# Designing an antibody Fv against ribonuclease P protein

The target is the ribonuclease P protein component from the Terrabacteria group: MLPKHNRLRRSRDFSAVYRQGRKAVSAHLVVRVWALPAQSGPAGDRPAGPSPHNASQPGPQIGIVVSLKVHKRAVVRNRLKRRVRAALRTLLPRLHPALWVVINLRPEATQCEYGEFLRELEQLFTTLEVLHGHS

The starting Fv, numbered sequentially along each chain: VH: EVQLQQSGPDLVKPGASVKISCKTSGYNFNENSLHWVKQSHGKSLEWIGGINLQFGIISYNQKFKDKATMTVDKSSSTGYMELRSLTSEDSAVYYCTRSVLDESTIRRIFYWGQGTLVTVSS VL: DIQMTQTTSSLSASLGDRVTITCSASQGVSNHLNWYQQKPDGTVKLLIYYVSSLHSGVPSRFSGSGSGTDYSLTISNLEPEDIATYYCQQLHGSGLTFGGGTKLEIK

All structures here are modeled, so every effect on binding is a prediction, not a measurement.

## Step 1: heavy Asp32, Pro56 and Thr57

Q: What comes of aspartate in place of heavy Asn32, proline in place of Gly56 and threonine in place of Ile57?

A: A large predicted loss, with no reliable pose. In the starting design, heavy Ile57 rests against target His96, while Asn32 and Gly56 only graze the target. Threonine offers less nonpolar surface and proline constrains the CDR-H2 backbone; either could contribute. The start remains the incumbent, the best design so far.

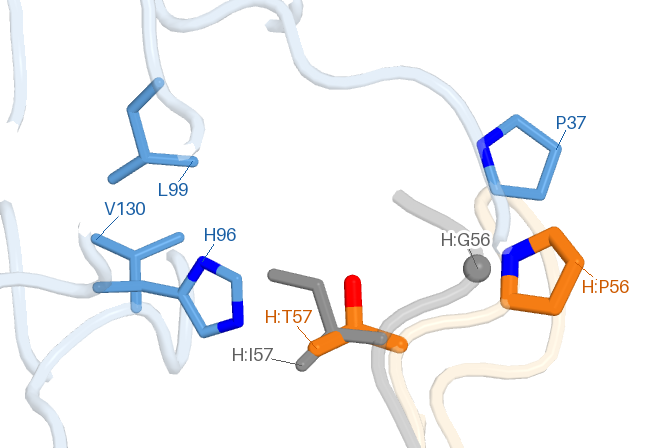
Heavy Thr57 and Pro56 overlaid on the earlier pose near target Pro37, His96 and Val130, with old side chains gray, new ones orange and target residues blue. Each close-up shows one of several predicted models, with close polar atoms joined by dashes; some don't hold up in repeat predictions, and the text doesn't count them.

## Step 2: heavy His108 and light Lys94

Q: How does histidine in place of heavy Arg108 fare, with lysine in place of light Ser94?

A: It ranks far worse and cannot be placed with confidence. In the incumbent, Arg108 in CDR-H3 salt-bridges target Glu129 and hydrogen-bonds the target Thr127 backbone. Light Ser94 bonds to the backbone of target Leu131. Both polar contacts are put at risk together.

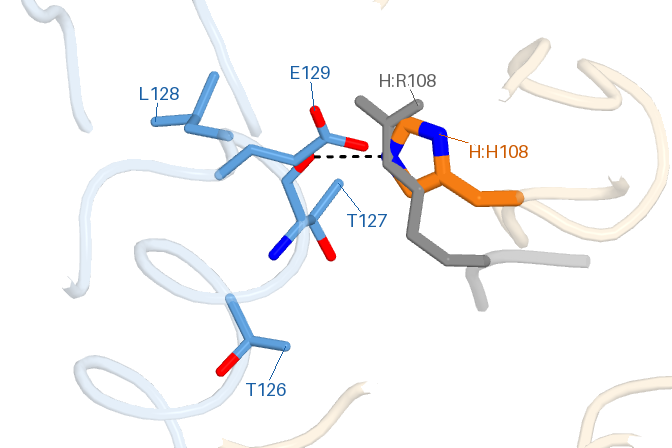
Histidine in place of heavy Arg108, beside target Thr127 and Glu129.

## Step 3: heavy Ser30 and Lys108, light Pro94

Q: What about serine in place of heavy Asn30, lysine in place of heavy Arg108 and proline in place of light Ser94?

A: The variant is far inferior by the score, with no dependable pose. Heavy Asn30 has no lasting contact to lose. Lysine keeps arginine's charge, but proline lacks both the hydroxyl and the backbone NH that light Ser94 can offer target Leu131, which may matter.

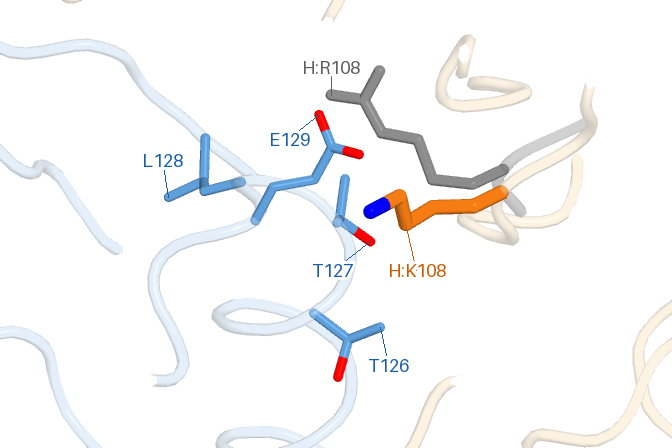
Heavy Lys108 overlaid on the earlier pose near target Thr127 and Glu129.

## Step 4: heavy Tyr55 and Asp56

Q: What follows from tyrosine in place of heavy Phe55 and aspartate in place of Gly56?

A: The predicted loss is large and the pose uncertain. Phe55 nestles among target Arg22, Val33, Trp34, Leu128 and Val130. This mostly nonpolar patch may tolerate an added hydroxyl, or a neighboring charge, poorly.

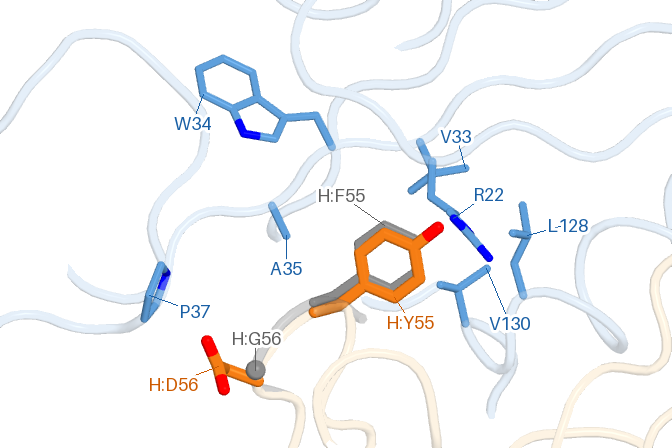
Heavy Tyr55 and Asp56 near target Val33, Trp34, Pro37 and Val130.

## Step 5: heavy Leu55 and light Ser93

Q: How does leucine in place of heavy Phe55 do, with serine in place of light Gly93?

A: The pair ranks better and becomes the incumbent. Leucine keeps only target Arg22 and Val33 among the ring's partners, while heavy Ile57 picks up target Ala35. Light Ser93 in CDR-L3 forms a backbone hydrogen bond with target Gly133, where glycine merely brushed the loop. Either substitution could be responsible.

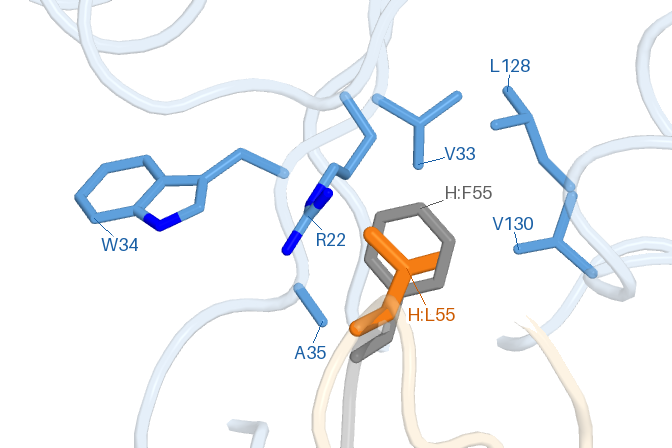
Leucine in place of heavy Phe55, near target Arg22, Val33 and Trp34.

## Step 6: heavy Val101, light Asp30 and Asn94

Q: What happens with valine in place of heavy Leu101, aspartate in place of light Ser30 and asparagine in place of light Ser94?

A: A predicted loss. Valine preserves the contact with target Thr127, and light Asn94 gains a backbone bond to target Leu131. However, light Asp30 brings negative charge close to target Glu122, and heavy Arg108 loses its bond to the Thr127 backbone. These costs may outweigh the new bond.

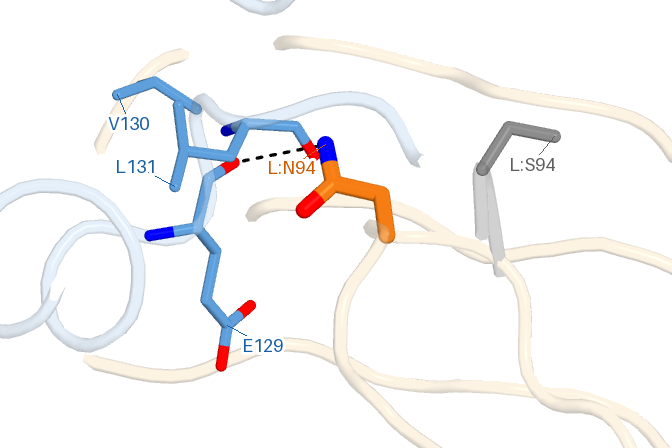
Light Asn94 near target Val130 and Leu131, with the old binder overlaid on the new pose.

## Step 7: heavy Thr106 and light Lys31

Q: Where does threonine in place of heavy Ile106 lead, with lysine in place of light Asn31?

A: The design ranks worse. Ile106 skims target Gln123 and Thr127, whereas threonine holds no contact. Light position 31 stays clear of the target either way, so the contacts explain little.

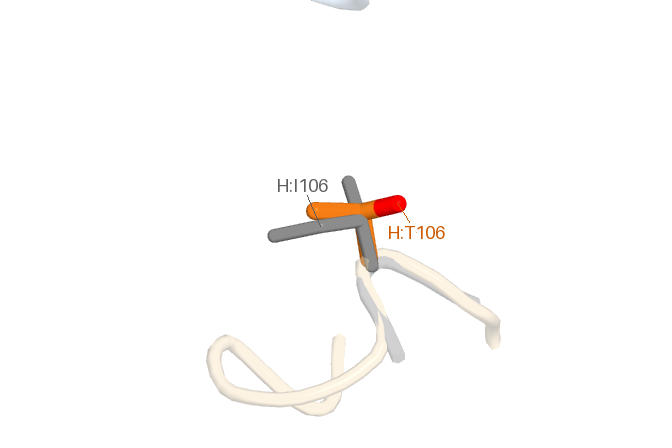
Threonine in place of heavy Ile106, old binder overlaid on the new pose, with no target residue near enough to draw.

## Step 8: heavy Asn59 and Phe106, light Arg28

Q: What results from asparagine in place of heavy Ser59, phenylalanine in place of heavy Ile106 and arginine in place of light Gly28?

A: A predicted gain, and all three carry forward. Phe106 lies against the target strand at Lys23, Ala24 and Val25, which isoleucine did not reach. Heavy Asn59 only grazes the target, and light Arg28 makes no stable contact.

Elsewhere, heavy His35 bonds to target Glu129 and heavy Glu103 salt-bridges target Arg22. Heavy Ile57 trades target Ala35 for Val130, and heavy Leu101 leaves target Thr127. The broad ring is a plausible contributor, though it is not tested alone.

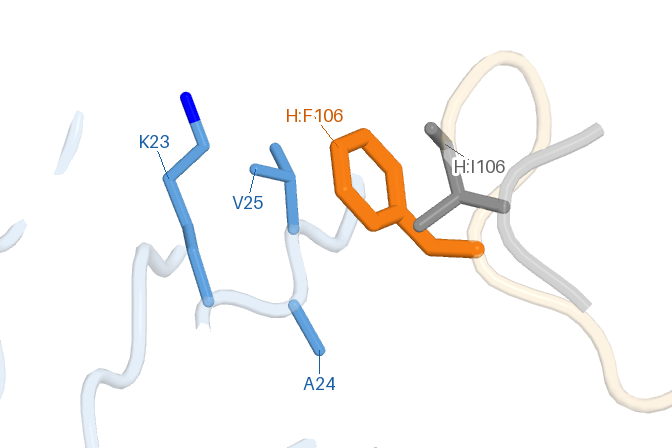
Heavy Phe106 beside target Lys23, Ala24 and Val25, with the old binder overlaid on the new pose.

## Step 9: heavy Arg33, Trp54 and Lys99

Q: What do arginine in place of heavy Ser33, tryptophan in place of Gln54 and lysine in place of Ser99 bring?

A: The result is far inferior by the score. Both serines hydrogen-bond target Glu129; their replacements press against it, and lysine adds a salt bridge. Tryptophan gives up a bond to target Arg22 but spreads over Val33, Ala35 and Val130.

The pose moves, breaking the links from heavy His35, Asn52 and Glu103 to target Glu129, Leu128 and Arg22, respectively. The added bulk probably crowds a site that suits small polar groups.

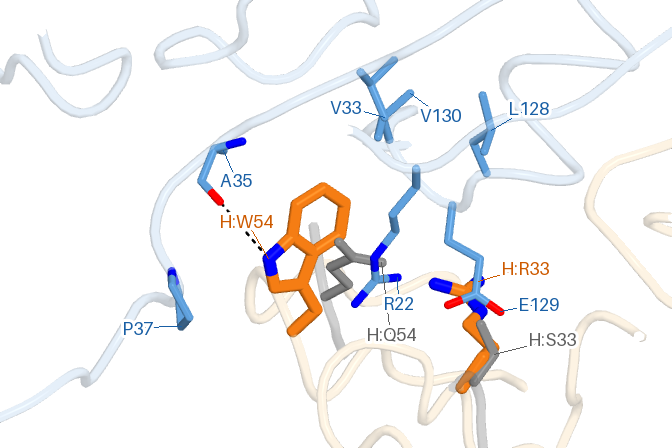
Heavy Trp54 and Arg33 near target Arg22, Ala35 and Glu129, with the old binder overlaid on the new pose.

## Step 10: heavy Asp28, Arg54 and Asn108

Q: And aspartate in place of heavy Asn28, arginine in place of Gln54 and asparagine in place of Arg108?

A: This trio is superior by the score and takes over as incumbent. Asn108 surrenders the salt bridge to target Glu129 but keeps the Thr127 backbone bond and packs there, while light His32 loses its packing against Thr127. Heavy Arg54 bonds to the target Gln20 backbone instead of Arg22, whose like charge stays close. Heavy position 28 remains out of contact. The salt bridge appears dispensable here, but the source of the gain is unclear.

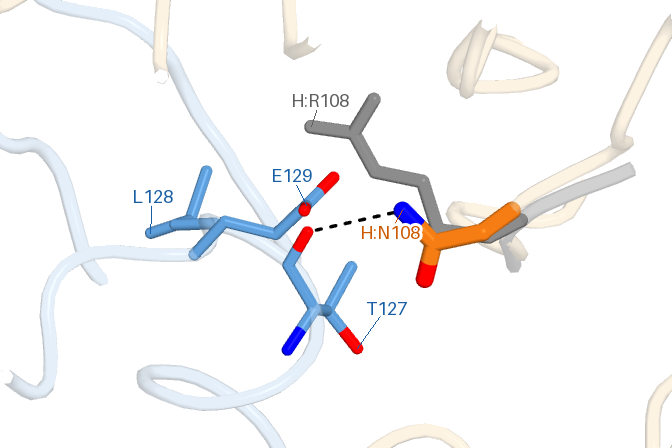
Asparagine in place of heavy Arg108, beside target Thr127 and Glu129.

## Step 11: heavy Thr106 and light Ser92

Q: What is the effect of threonine in place of heavy Phe106 and serine in place of light His92?

A: The variant ranks worse. In a shifted pose, threonine keeps target Ala24 and Val25 and bonds to the Val25 backbone, but loses Lys23. Light position 92 just brushes target Thr126 before and after. A hydrogen bond may not make up for the ring's coverage.

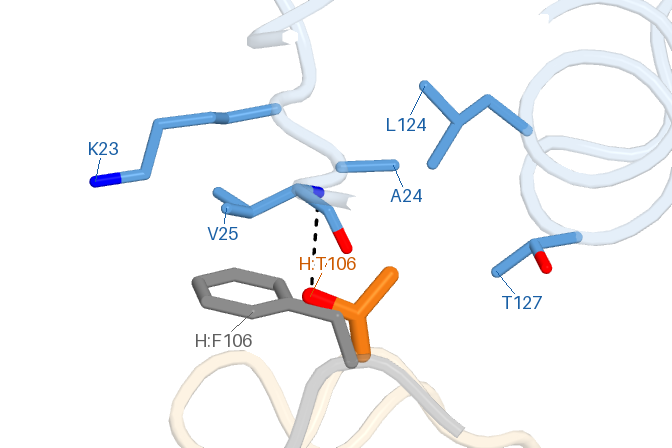
Threonine in place of heavy Phe106, near target Lys23, Ala24 and Val25.

## Step 12: light Lys91 and Ser92

Q: How does lysine in place of light Leu91 fare, with serine in place of His92?

A: It is a predicted loss. Lysine retains leucine's packing on target Thr126 and Glu129 and adds a salt bridge to the latter, while Ser92 stays peripheral. The binder shifts, gaining some packing but losing hydrogen bonds from heavy His35, Asn52 and Arg54 to target Glu129, Leu128 and Gln20.

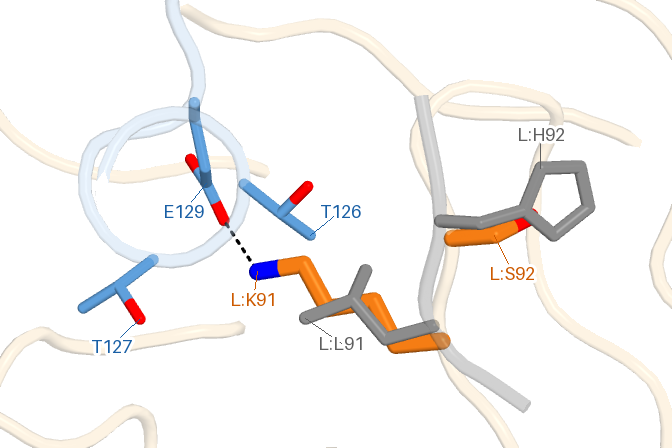
Light Lys91 and Ser92 near target Thr126 and Glu129.

## Step 13: heavy Gly32 and light Lys91

Q: What if lysine in place of light Leu91 comes with glycine in place of heavy Asn32?

A: The design ranks about level, and the incumbent stays. Lysine again salt-bridges target Glu129 and now bonds to the Thr126 backbone. Glycine forfeits a bond to target Arg22, and the same three heavy-chain bonds break. Those breaks alone therefore cannot explain step 12, where light Ser92 may carry a cost.

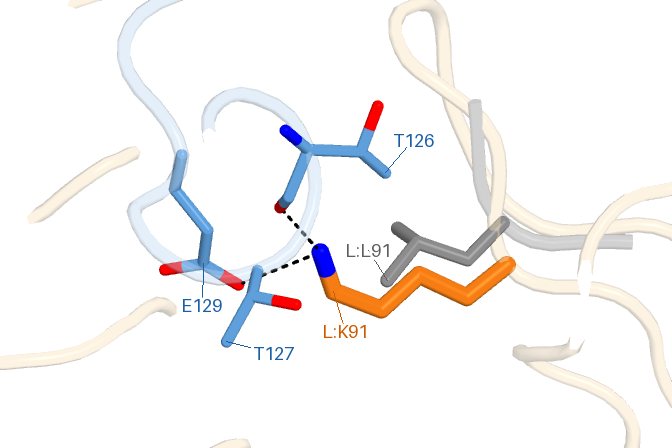
Lysine in place of light Leu91, near target Thr126 and Glu129.

## Step 14: heavy Trp27 and Ala57, light Asp50

Q: What comes of tryptophan in place of heavy Tyr27, alanine in place of heavy Ile57 and aspartate in place of light Tyr50?

A: A large predicted loss. Heavy Tyr27 bonds to target Arg22, light Tyr50 bonds to target Gln123, and heavy Ile57 leans on target His96 and Val130. No replacement holds a contact, and the pose shifts. Losing three separate footholds likely explains the drop.

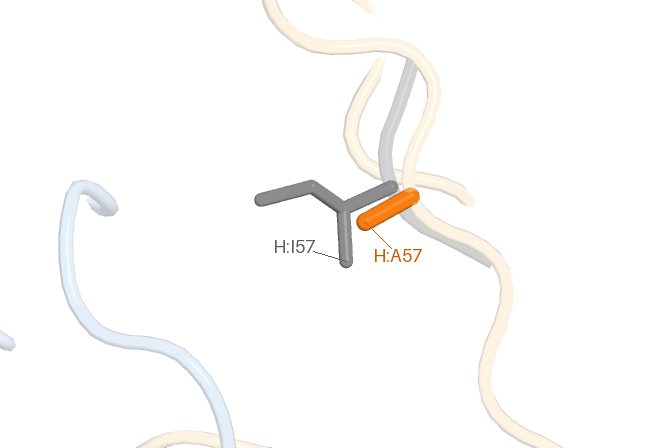
Alanine in place of heavy Ile57, old binder overlaid on the new pose, with no target residue close enough to show.

## Step 15: heavy Glu56, light Tyr91 and Tyr94

Q: How about glutamate in place of heavy Gly56, with tyrosine in place of both light Leu91 and Ser94?

A: The combination is inferior by the score. Tyr91 keeps target Thr126 but loses Glu129. From previously idle positions, Tyr94 reaches target Gly133 and Glu56 grazes target Pro37. The larger side chains may displace the binder, since heavy Asn52 loses target Leu128 and heavy Leu55 loses target Trp34.

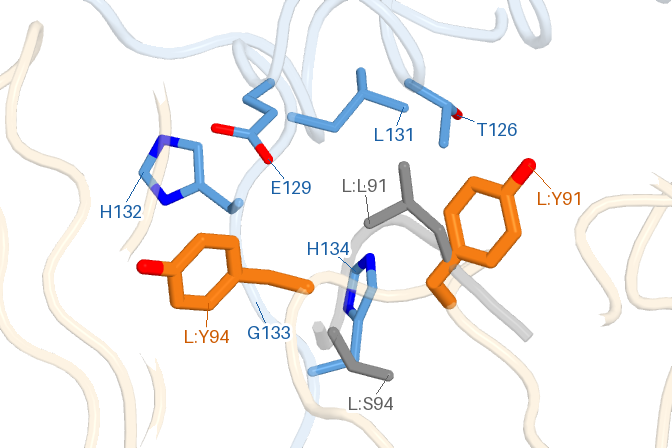
Light Tyr94 and Tyr91 near target Thr126, Glu129 and Gly133.

## Step 16: heavy Asp52, Glu106 and Ser108

Q: What follows from aspartate in place of heavy Asn52, glutamate in place of Phe106 and serine in place of Asn108?

A: It ranks far worse, and no trustworthy pose emerges. Asn52 bonds to the backbone of target Leu128 and Glu129; aspartate lacks its donor group and would bring like charge near Glu129. Glutamate removes the ring from the target strand, and serine may fall short of target Thr127.

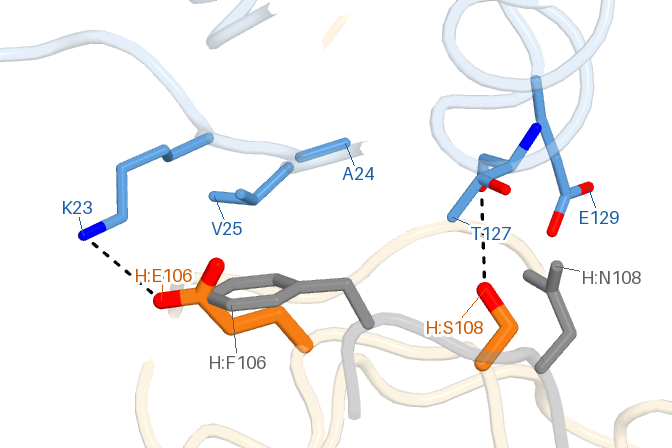
Heavy Glu106 and Ser108 with target Lys23, Val25 and Thr127.

## Step 17: heavy Tyr55 and Val57, light Ile91

Q: What happens with tyrosine in place of heavy Leu55, valine in place of heavy Ile57 and isoleucine in place of light Leu91?

A: The predicted loss is large. Tyrosine keeps target Ala35 but exchanges Val33 and Trp34 for Val130. Valine swaps target His96 for His132, and light Ile91 scarcely reaches target Thr126. As the pose shifts, heavy Asn52 loses both backbone bonds. Side-chain shape seems to matter here as well as hydrophobicity.

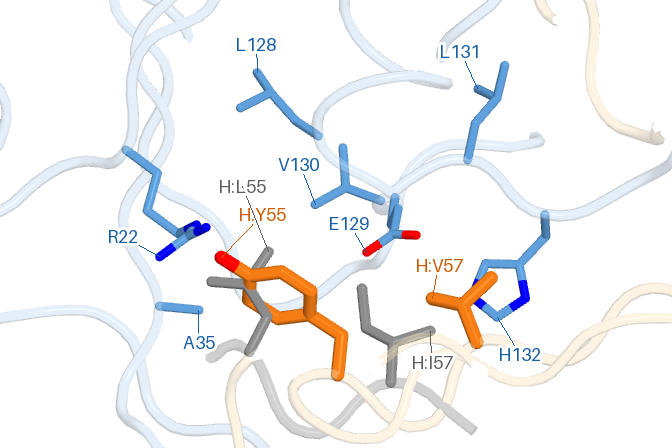
Heavy Tyr55 and Val57 near target Ala35, Val130 and His132.

## What this target wants

The best design is the incumbent from step 10, combining the substitutions of steps 5, 8 and 10. It ranks far better than the start, with a confidently predicted interface: VH: EVQLQQSGPDLVKPGASVKISCKTSGYDFNENSLHWVKQSHGKSLEWIGGINLRLGIINYNQKFKDKATMTVDKSSSTGYMELRSLTSEDSAVYYCTRSVLDESTFRNIFYWGQGTLVTVSS VL: DIQMTQTTSSLSASLGDRVTITCSASQRVSNHLNWYQQKPDGTVKLLIYYVSSLHSGVPSRFSGSGSGTDYSLTISNLEPEDIATYYCQQLHSSGLTFGGGTKLEIK

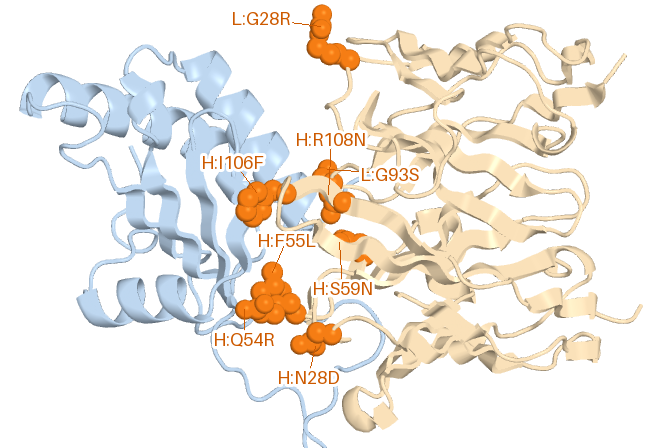
The final complex, with the target pale blue, the binder pale orange and side chains that differ from the start as orange spheres.

The predictions favor compact polar groups around target residues 127 to 129. Heavy Ser33, His35 and Ser99 bond to Glu129, while heavy Asn52 and Asn108 hold the backbone. Target Arg22 takes hydrogen bonds from heavy Tyr27 and Asn32 and salt bridges from heavy Glu31 and Glu103.

For packing, they favor leucine at heavy 55 against target Val33 to Ala35, isoleucine at heavy 57 against target His96 and Val130, and phenylalanine at heavy 106 over target Lys23 to Val25. The light chain adds Leu91 against target Thr126 and Glu129, with hydrogen bonds from His32, Tyr50 and Ser93 to target Thr127, Gln123 and Arg94, respectively.

They disfavor bulky cations at heavy 33 and 99, tyrosine at heavy 55, replacing heavy Gly56 or light Ser94, shrinking heavy Ile57, polar residues at heavy 106, and acid near target Glu122. Every step combines substitutions, so these preferences are inferences.